Interviewer: The target is mycothiol acetyltransferase from Corynebacterium: MTTFDIQSDQAPLPPDVHALIERAASTDGCDPFSEQFLLGLSDPRLGHTHLIAKSGENIVGVLAHDGATAELVVDPGWRRQGIASALIDAHGPGDVWAHGDLAPAQHLAAQLAATKTRELLVMRLTEPAPQAEFPAGYEVMSLAAARKLWGEKADAELLRVNNEAFSWHPEQGGWDMQRWERAQEAPWFDPEGVLLLWEAPSGGEPTTLAGFHWTKCQRSQEVAGGENTGEVYVVGLSSTSRGKGLGKPITLLGVNFMQKHGYPQVILYVEADNEPAVATYESLGFAVIERHSLYRISR

The starting design is a helical minibinder of 81 residues: SRFWRLMNVLYNMELFGFDAEDLEKRLEKLEKAYGEDDEDFEEVVEEMMEIAQELAEDPESEDEALEEMEEIVEEAEERLQ

Modelled complex:
């Protein structure tokens, strides 16, 4: 008779955990762990905590917590034996992501009377996008190019526009130079992929940044078909540039850049309750391909 | 809370042409005055979100949606006086 036990463990976790996650992703067609949670399995500096379900020497389930939310996976061959419920019980009340919002996760959430508190959509564009067109009076250049011309003034203008656009945002708003410098430490960061829209100069230099499109491009080794994927990461317009028909052109600007530079697939993340944004992105050719639901478990 | 989600909705609508800048500024002031967790302010946020959802289903209703949002914000401002 096969039983299982749950125990805490500390990163780095055995490679068997990564193998389990890969089997689950292949079986489900959806990654059960986000990129940050995958890193937390190997890097104890991220401070994640882990619960491991074992049957004998076999790792059959994992729950990870980053201090705010949890993610979990059960080996496909060991499902329907109460392992997910036991991991959740050992963890206690909290918020748990169901990547893909798959039917088994929905059923478990219903059994636990969990409430869905957030739903994040992934939308994807695979067709070539039309070329961005801007009205007269604007000039486009990358952050790399702008830095070559004006040094740190380029970054100061980017931060001004970011903070104007996202003053209300809990994570994107209120950035200072130190936060901006830290954001650039990401392995995928590329100043050529930060596209800047400037009001055209009168008498020489651009004086005012109108907007930006910050792209994120990463090669994926895990996706069947092998195509690189770019991401519409952050799009911002200054207060004075809003209402001038620049939203579609500045969105397409980054899409055009990514598709020309070897990223034919472009994705973005959008809250499901932001229905106007979803409708707009659908009109640009994006389609919803994945849903990630956050469930609150209160017990 | 849902306040930052409403602001994200309005920002994205404004990005694509909806004239919401004045509403955004007034909502930020209202949030400071009421408090993010205030029940009356949460109702303002919910009503605004419902209008945005209706606009997504009927884009021709933009002028009506803006007028309704304006009325909600005005009423909330008057309750503070």
């Amino acid at each position: 008779m096969t039983t299982f036990d749950i125990q805490s463990d500390q990163a780095p976790l055995p490679p068997d955990v990564h193998a389990l996650i890969e089997r689950a992703a292949s079986t489900d067609g959806c990654d059960p762990f986000s990129e940050q949670f995958l890193l937390g399995l190997s890097d104890p500096r991220l401070g994640h905590t882990h619960l491991i379900a074992k049957s004998g020497e076999n790792i059959v389930g994992v729950l990870a917590h980053d201090g705010a939310t949890a993610e979990l996976v059960v080996d496909p061959g060991w499902r329907r034996q109460g392992i997910a419920s036991a991991l959740i019980d050992a963890h206690g009340p909290g918020d748990v992501w169901a990547h893909g919002d798959l039917a088994p996760a929905q059923h478990l959430a219903a059994q636990l009377a969990a409430t869905k508190t957030r739903e994040l959509l992934v939308m994807r564009l695979t067709e070539p996008a039309p070329q961005a067109e801007f009205p007269a009076g604007y000039e486009v250049m990358s952050l790399a190019a702008a830095r070559k011309l004006w040094g740190e003034k380029a970054d100061a203008e980017l931060l001004r526009v970011n903070n104007e656009a996202f003053s209300w945002h809990p994570e994107q708003g209120g950035w200072d130079m130190q936060r901006w410098e830290r954001a650039q430490e990401a392995p995928w960061f590329d100043p050529e992929g930060v596209l800047l829209l400037w009001e055209a100069p009168s008498g020489g230099e651009p004086t005012t940044l109108a907007g930006f499109h910050w792209t994120k491009c990463q090669r994926s080794q895990e996706v069947a078909g092998g195509e690189n994927t770019g991401e519409v990461y952050v799009v911002g317009l200054s207060s004075t540039s809003r209402g001038k028909g620049l939203g579609k052109p500045i969105t397409l600007l980054g899409v055009n850049f990514m598709q020309k530079h070897g990223y034919p697939q472009v994705i973005l993340y959008v809250e499901a309750d932001n229905e106007p944004a979803v409708a707009t992105y659908e009109s640009l050719g994006f389609a919803v391909i994945e849903r990630h639901s956050l469930y609150r478990i209160s017990r | 809370s849902r306040f930052w989600r409403l602001m994200n909705v309005l920002y994205n609508m404004e990005l694509f042409g909806f004239d919401a800048e004045d509403l955004e500024k007034r909502l930020e002031k209202l949030e400071k005055a009421y408090g993010e967790d205030d029940e009356d302010f949460e109702e303002v946020v919910e009503e605004m979100m419902e209008i945005a959802q209706e606009l997504a289903e009927d884009p021709e209703s933009e002028d009506e949606a803006l007028e309704e949002m304006e009325e909600i914000v005005e009423e909330a401002e008057e309750r503070l006086q």

Where does it sit?

Designer: On a patch of helices, strands and loops that includes the target's Trp168, Arg242 and Pro276. Every residue we discuss above 100 is the target's, and the rest are the binder's. All structures and outcomes here are computed predictions, and real binding may differ.

Interviewer: What happens with Leu15 to Glu and Phe16 to Gln, in the first helix?

Designer: Leu15 rests against Val235, Leu237 and Gly247, and Phe16 against Gly247, Lys248 and Thr280. Predicted binding is weaker. Glu15 keeps only Leu237, while Gln16 hydrogen-bonds to Thr280 and the Pro276 backbone, which probably cannot repay the lost hydrophobic packing.

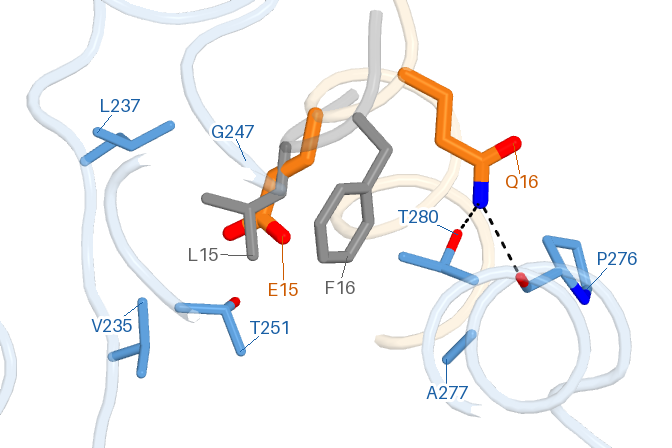
Leu15 to Glu and Phe16 to Gln near Leu237 and Thr280, with old side chains gray, new ones orange and target residues blue. Each close-up shows one of several predicted models, with close polar atoms joined by dashes; the text counts only contacts that most of the models share.

Interviewer: And Val9 to Ser with Glu24 to Asp?

Designer: Val9 touches Asn274 and Pro276, and Glu24, in the second helix, forms a salt bridge with Arg242. Predicted binding is essentially unchanged, so neither edit stays. Asp24 keeps the bridge, and Ser9's hydrogen bond to Asn274 may offset lost packing.

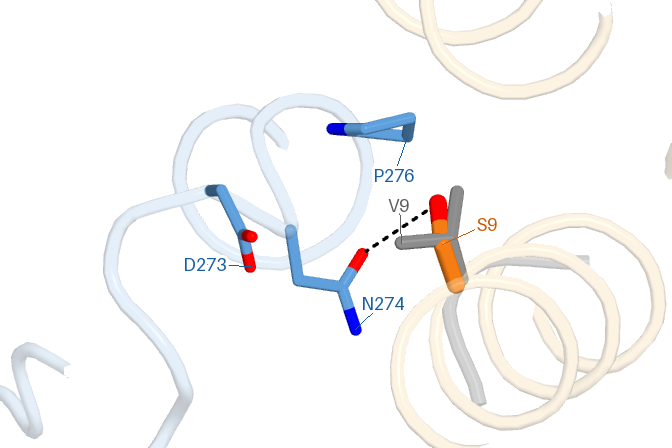
Val9 to Ser beside the target's Asn274 and Pro276.

Interviewer: What about Arg5 to Glu with Gln53 to Asn?

Designer: Arg5 pairs with Glu271 and Asp273 and hydrogen-bonds to the Thr117 backbone. Gln53, in the third helix, touches Glu275. This mutant has weaker predicted binding and cannot be placed reliably. Repulsion between Glu5 and the acidic pair is a plausible cause.

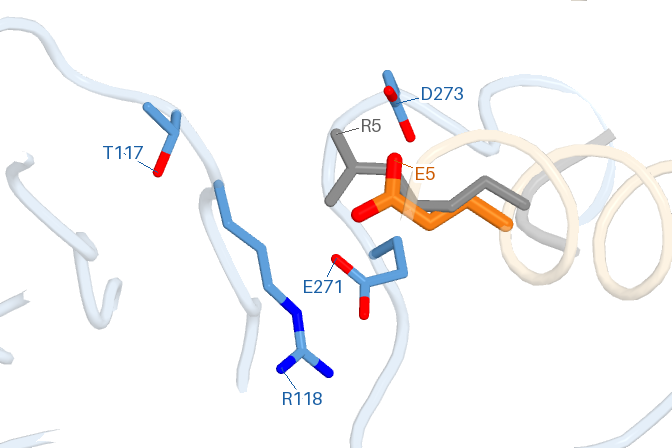
Arg5 to Glu near the target's Thr117, Glu271 and Asp273.

Interviewer: Tyr11 to Gln with Ala56 to His?

Designer: Tyr11 nestles among Ala165, Phe166, Trp168 and Arg242, hydrogen-bonding to the backbone of Val235 and Leu237. Ala56 meets Glu275 and Pro276. Predicted binding is far weaker, and the binder's placement is uncertain. Losing the ring or crowding position 56 could be responsible.

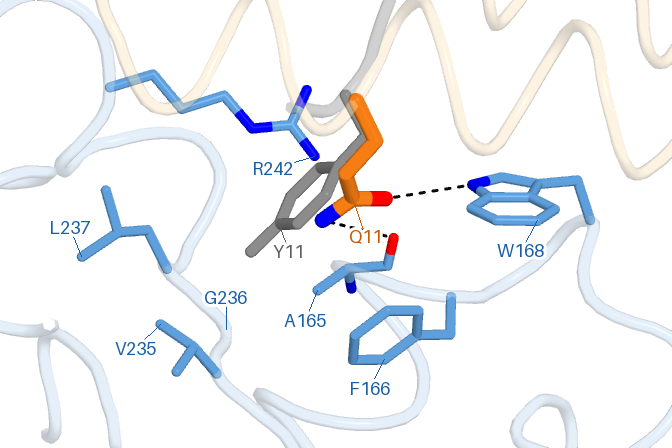
Tyr11 to Gln among the target's Phe166, Trp168 and Val235.

Interviewer: How does Gln53 to Glu with Leu80 to His fare?

Designer: Gln53 lies against Glu275, while Leu80, in the fourth helix, has no lasting target contact. Predicted binding is about the same, so the starting design stays. Glu53 still touches Glu275, and the like charges seem tolerated.

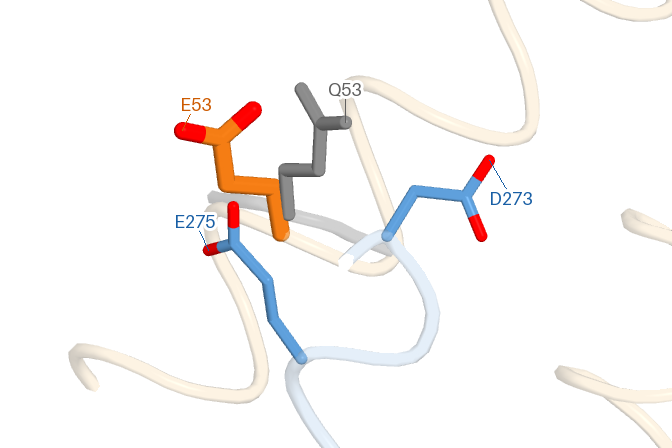
Gln53 to Glu near the target's Asp273 and Glu275.

Interviewer: And Asn12 to Ala with Glu70 to Lys?

Designer: Asn12 touches Ala277, and Glu70 lies off the interface in the fourth helix. Predicted binding is stronger, making this the best design so far. Ala12 keeps Ala277, and Asn8 gains a backbone hydrogen bond with Asn274, though Arg2 loses its salt bridge to Asp273. A small nonpolar side chain may fit better, but neither edit can be credited alone.

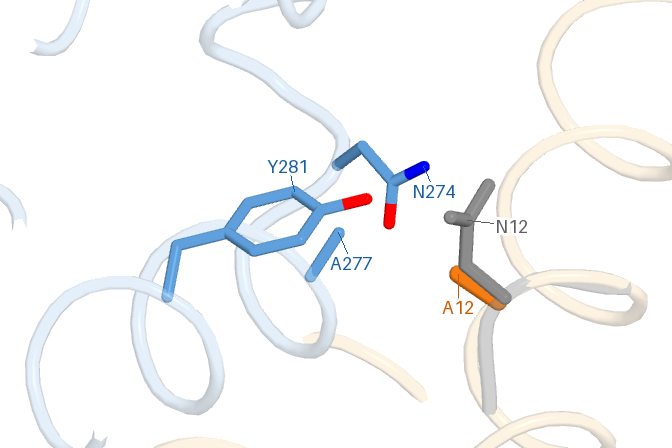
Asn12 to Ala beside the target's Asn274 and Ala277.

Interviewer: On that design, what do Met7 to Ile and Phe16 to Leu do?

Designer: Met7 leans on Trp168, and Phe16 lies between the target helices bearing Lys248 and Thr280. Binding is predicted to be far weaker, with no dependable arrangement of the complex. Both replacements are hydrophobic, so shape probably matters at one position or both.

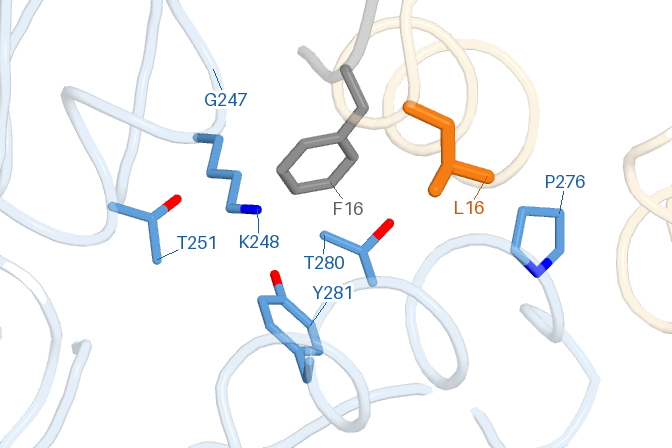
Phe16 to Leu near the target's Lys248, Thr280 and Tyr281.

Interviewer: What about Val45 to Ile alone?

Designer: Val45, in the third helix, makes no consistent contact with the target. The edit strengthens predicted binding and is carried forward. Ile45 makes none either, so contacts don't explain the gain. It might improve the binder's own packing.

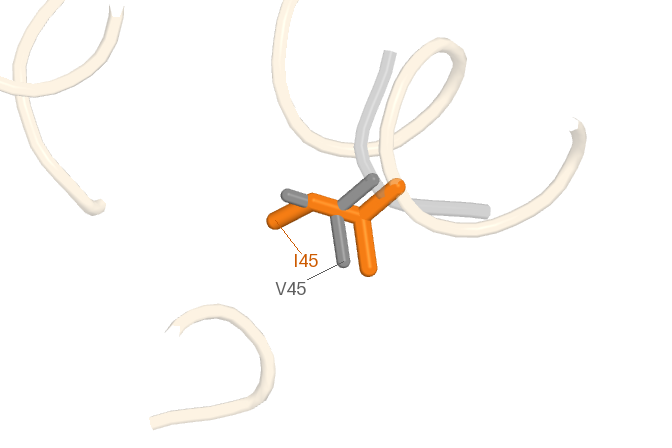
Val45 to Ile, with no target residue near enough to show.

Interviewer: And Met13 to Ala?

Designer: Met13 sits against Pro276. Predicted binding becomes far weaker. Ala13 still reaches the proline, but Tyr11 loses its hydrogen bond to Val235. The longer methionine probably buries more surface and helps seat the helix.

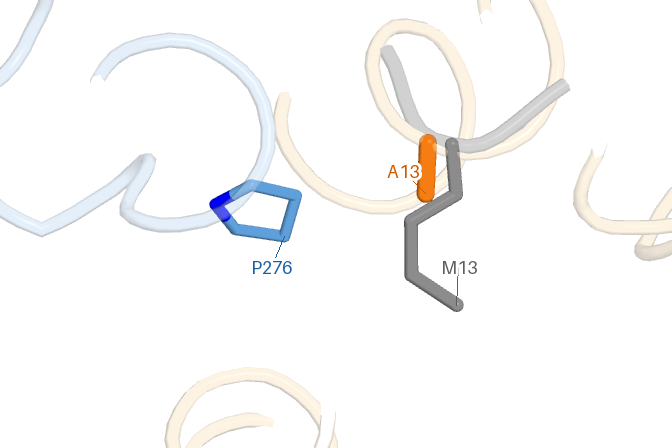
Met13 to Ala beside the target's Pro276.

Interviewer: Asp22 to Asn with Phe41 to Leu?

Designer: Asp22 is in a loop and Phe41 in the third helix, and neither steadily engages the target. The prediction is for stronger binding, and both edits join the best design so far. The new residues also stay off the interface, leaving the cause unclear.

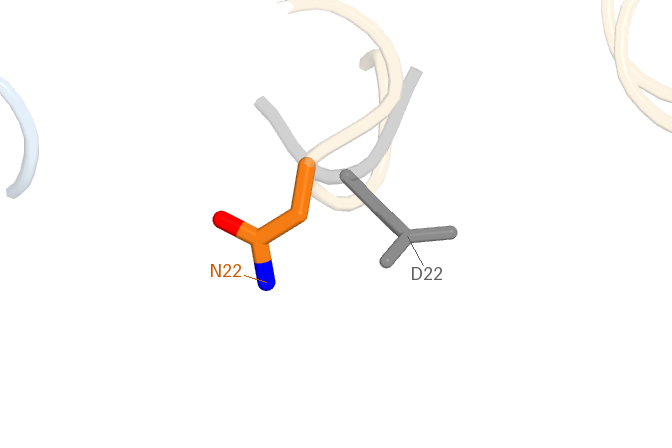
Asp22 to Asn, with no target residue within drawing range.

Interviewer: What if Tyr11 to Gln comes with Ala56 to Trp?

Designer: Tyr11 links the Trp168 loop to the Val235 strand, and Ala56 touches Glu275 and Pro276. The mutant's predicted binding is far weaker. Gln11 touches Phe166 and Trp168 and hydrogen-bonds to the Ala165 backbone, but loses the strand. Trp56 meets Glu275 and Ala279. Suspicion falls on Gln11, though both mutants carrying it also alter position 56.

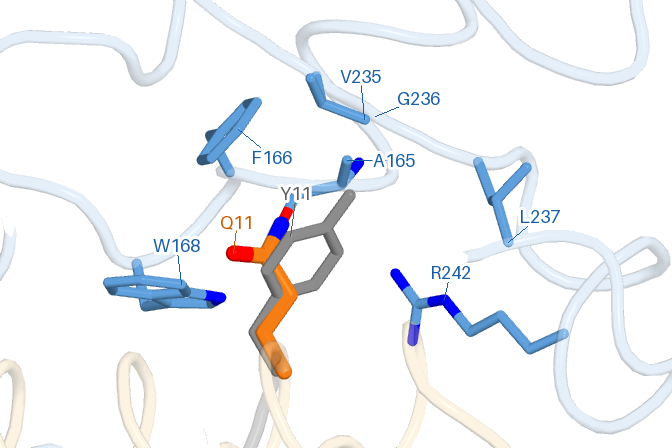
Tyr11 to Gln near the target's Ala165, Phe166 and Trp168.

Interviewer: And Tyr11 to Ile by itself?

Designer: Tyrosine supplies both ring packing and those backbone hydrogen bonds. With isoleucine, predicted binding is weaker. Only the Trp168 contact survives, suggesting that hydrophobicity cannot replace tyrosine's reach and hydroxyl.

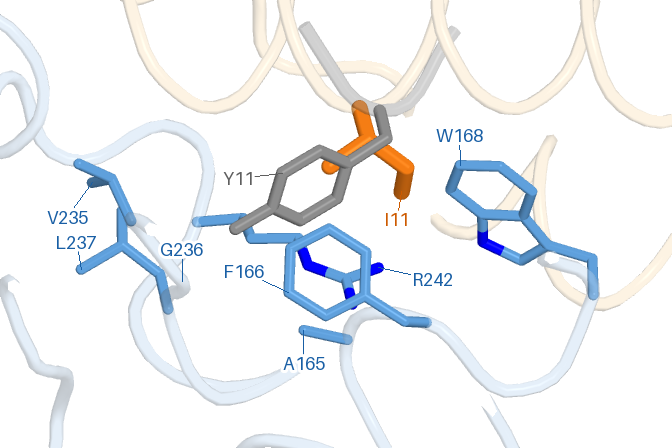
Tyr11 to Ile among the target's Trp168, Val235 and Leu237.

Interviewer: What does Met7 to Asp do?

Designer: Met7 lies against Trp168. Far weaker binding is predicted. Asp7 still touches the tryptophan, and Glu24 gains a hydrogen bond to it, but a carboxylate probably pays heavily to shed water beside that ring.

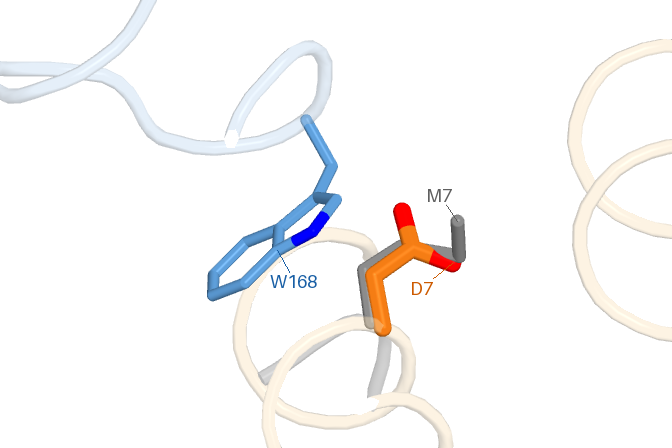
Met7 to Asp beside the target's Trp168.

Interviewer: How about Glu14 to Leu with Phe16 to Glu?

Designer: Glu14 has a salt bridge with Arg242 and a backbone hydrogen bond with Gly243. Phe16 contacts Gly247, Lys248, Thr280 and, in this design, Tyr281. Predicted binding comes out far weaker. Leu14 keeps its contacts except the bridge. Glu16 retains Lys248 and hydrogen-bonds to Thr280, but loses Gly247 and Tyr281. The missing charge pair and ring may both contribute.

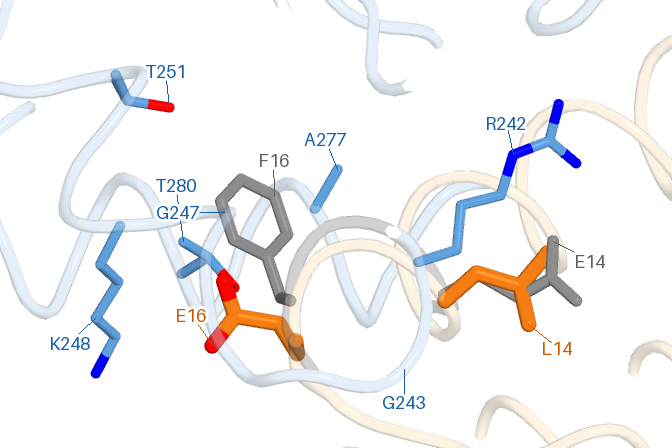
Glu14 to Leu and Phe16 to Glu near the target's Arg242, Lys248 and Thr280.

Interviewer: And Glu14 to Lys alone?

Designer: That reverses the charge paired with Arg242. It weakens predicted binding. Lys14 still touches the arginine, but the bridge and the Gly243 bond are gone, which suggests an acid suits this spot.

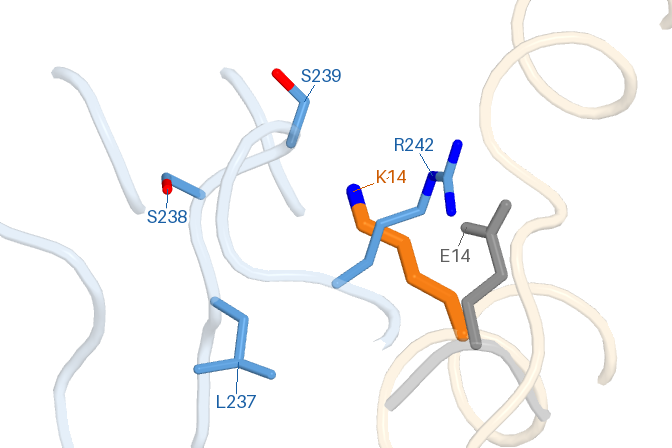
Glu14 to Lys near the target's Ser239 and Arg242.

Interviewer: What about Trp4 to Gln with Asn8 to Ile?

Designer: Trp4 spreads across Arg118, Trp168, Pro170 and Glu271, while Asn8 touches Trp168 and bonds with Asn274. Here predicted binding is far weaker. Gln4 keeps only Pro170, Ile8 keeps only Trp168, and Ala12 leaves Ala277. Losing the broad ring, the hydrogen bond or both may unseat the helix.

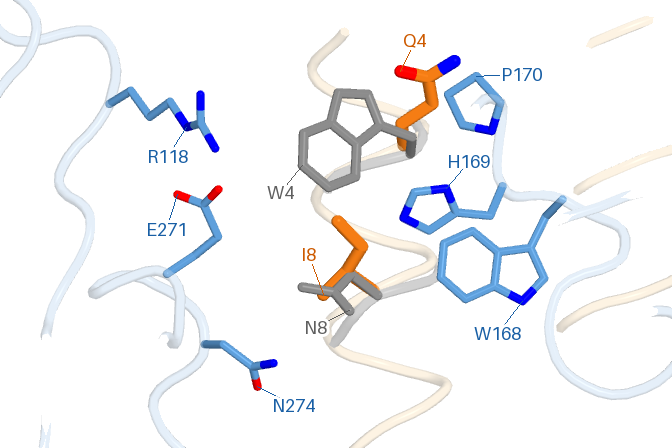
Trp4 to Gln and Asn8 to Ile near the target's Trp168, Pro170 and Asn274.

Interviewer: Which design is best overall?

Designer: The one combining Asn12 to Ala, Asp22 to Asn, Phe41 to Leu, Val45 to Ile and Glu70 to Lys. Its predicted binding is far stronger than the starting design's, and its interface is modelled with confidence.

Its sequence is: SRFWRLMNVLYAMELFGFDAENLEKRLEKLEKAYGEDDEDLEEVIEEMMEIAQELAEDPESEDEALEEMKEIVEEAEERLQ

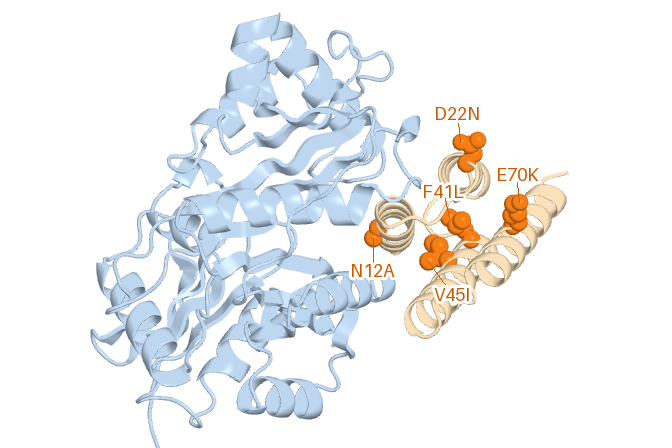
The final complex, with the target pale blue, the binder pale orange and side chains that differ from the start as orange spheres.

Interviewer: So what does this target want from a binder?

Designer: The predictions favor an interface carried by the first helix. Single edits support methionine at 7 against Trp168, tyrosine at 11 reaching the Val235 and Leu237 backbone, a long nonpolar side chain at 13 over Pro276, and an acid at 14 beside Arg242. Paired edits point, less certainly, to tryptophan at 4, a positive charge at 5, asparagine at 8, alanine at 12, leucine at 15 and phenylalanine at 16.

Positions 9, 24 and 53 appear to tolerate modest changes, and conservative edits away from the interface can help. The predictions argue against shrinking the large side chains at 4, 11, 13 and 16, putting charges on the hydrophobic contacts, or reversing the charges at 5 and 14.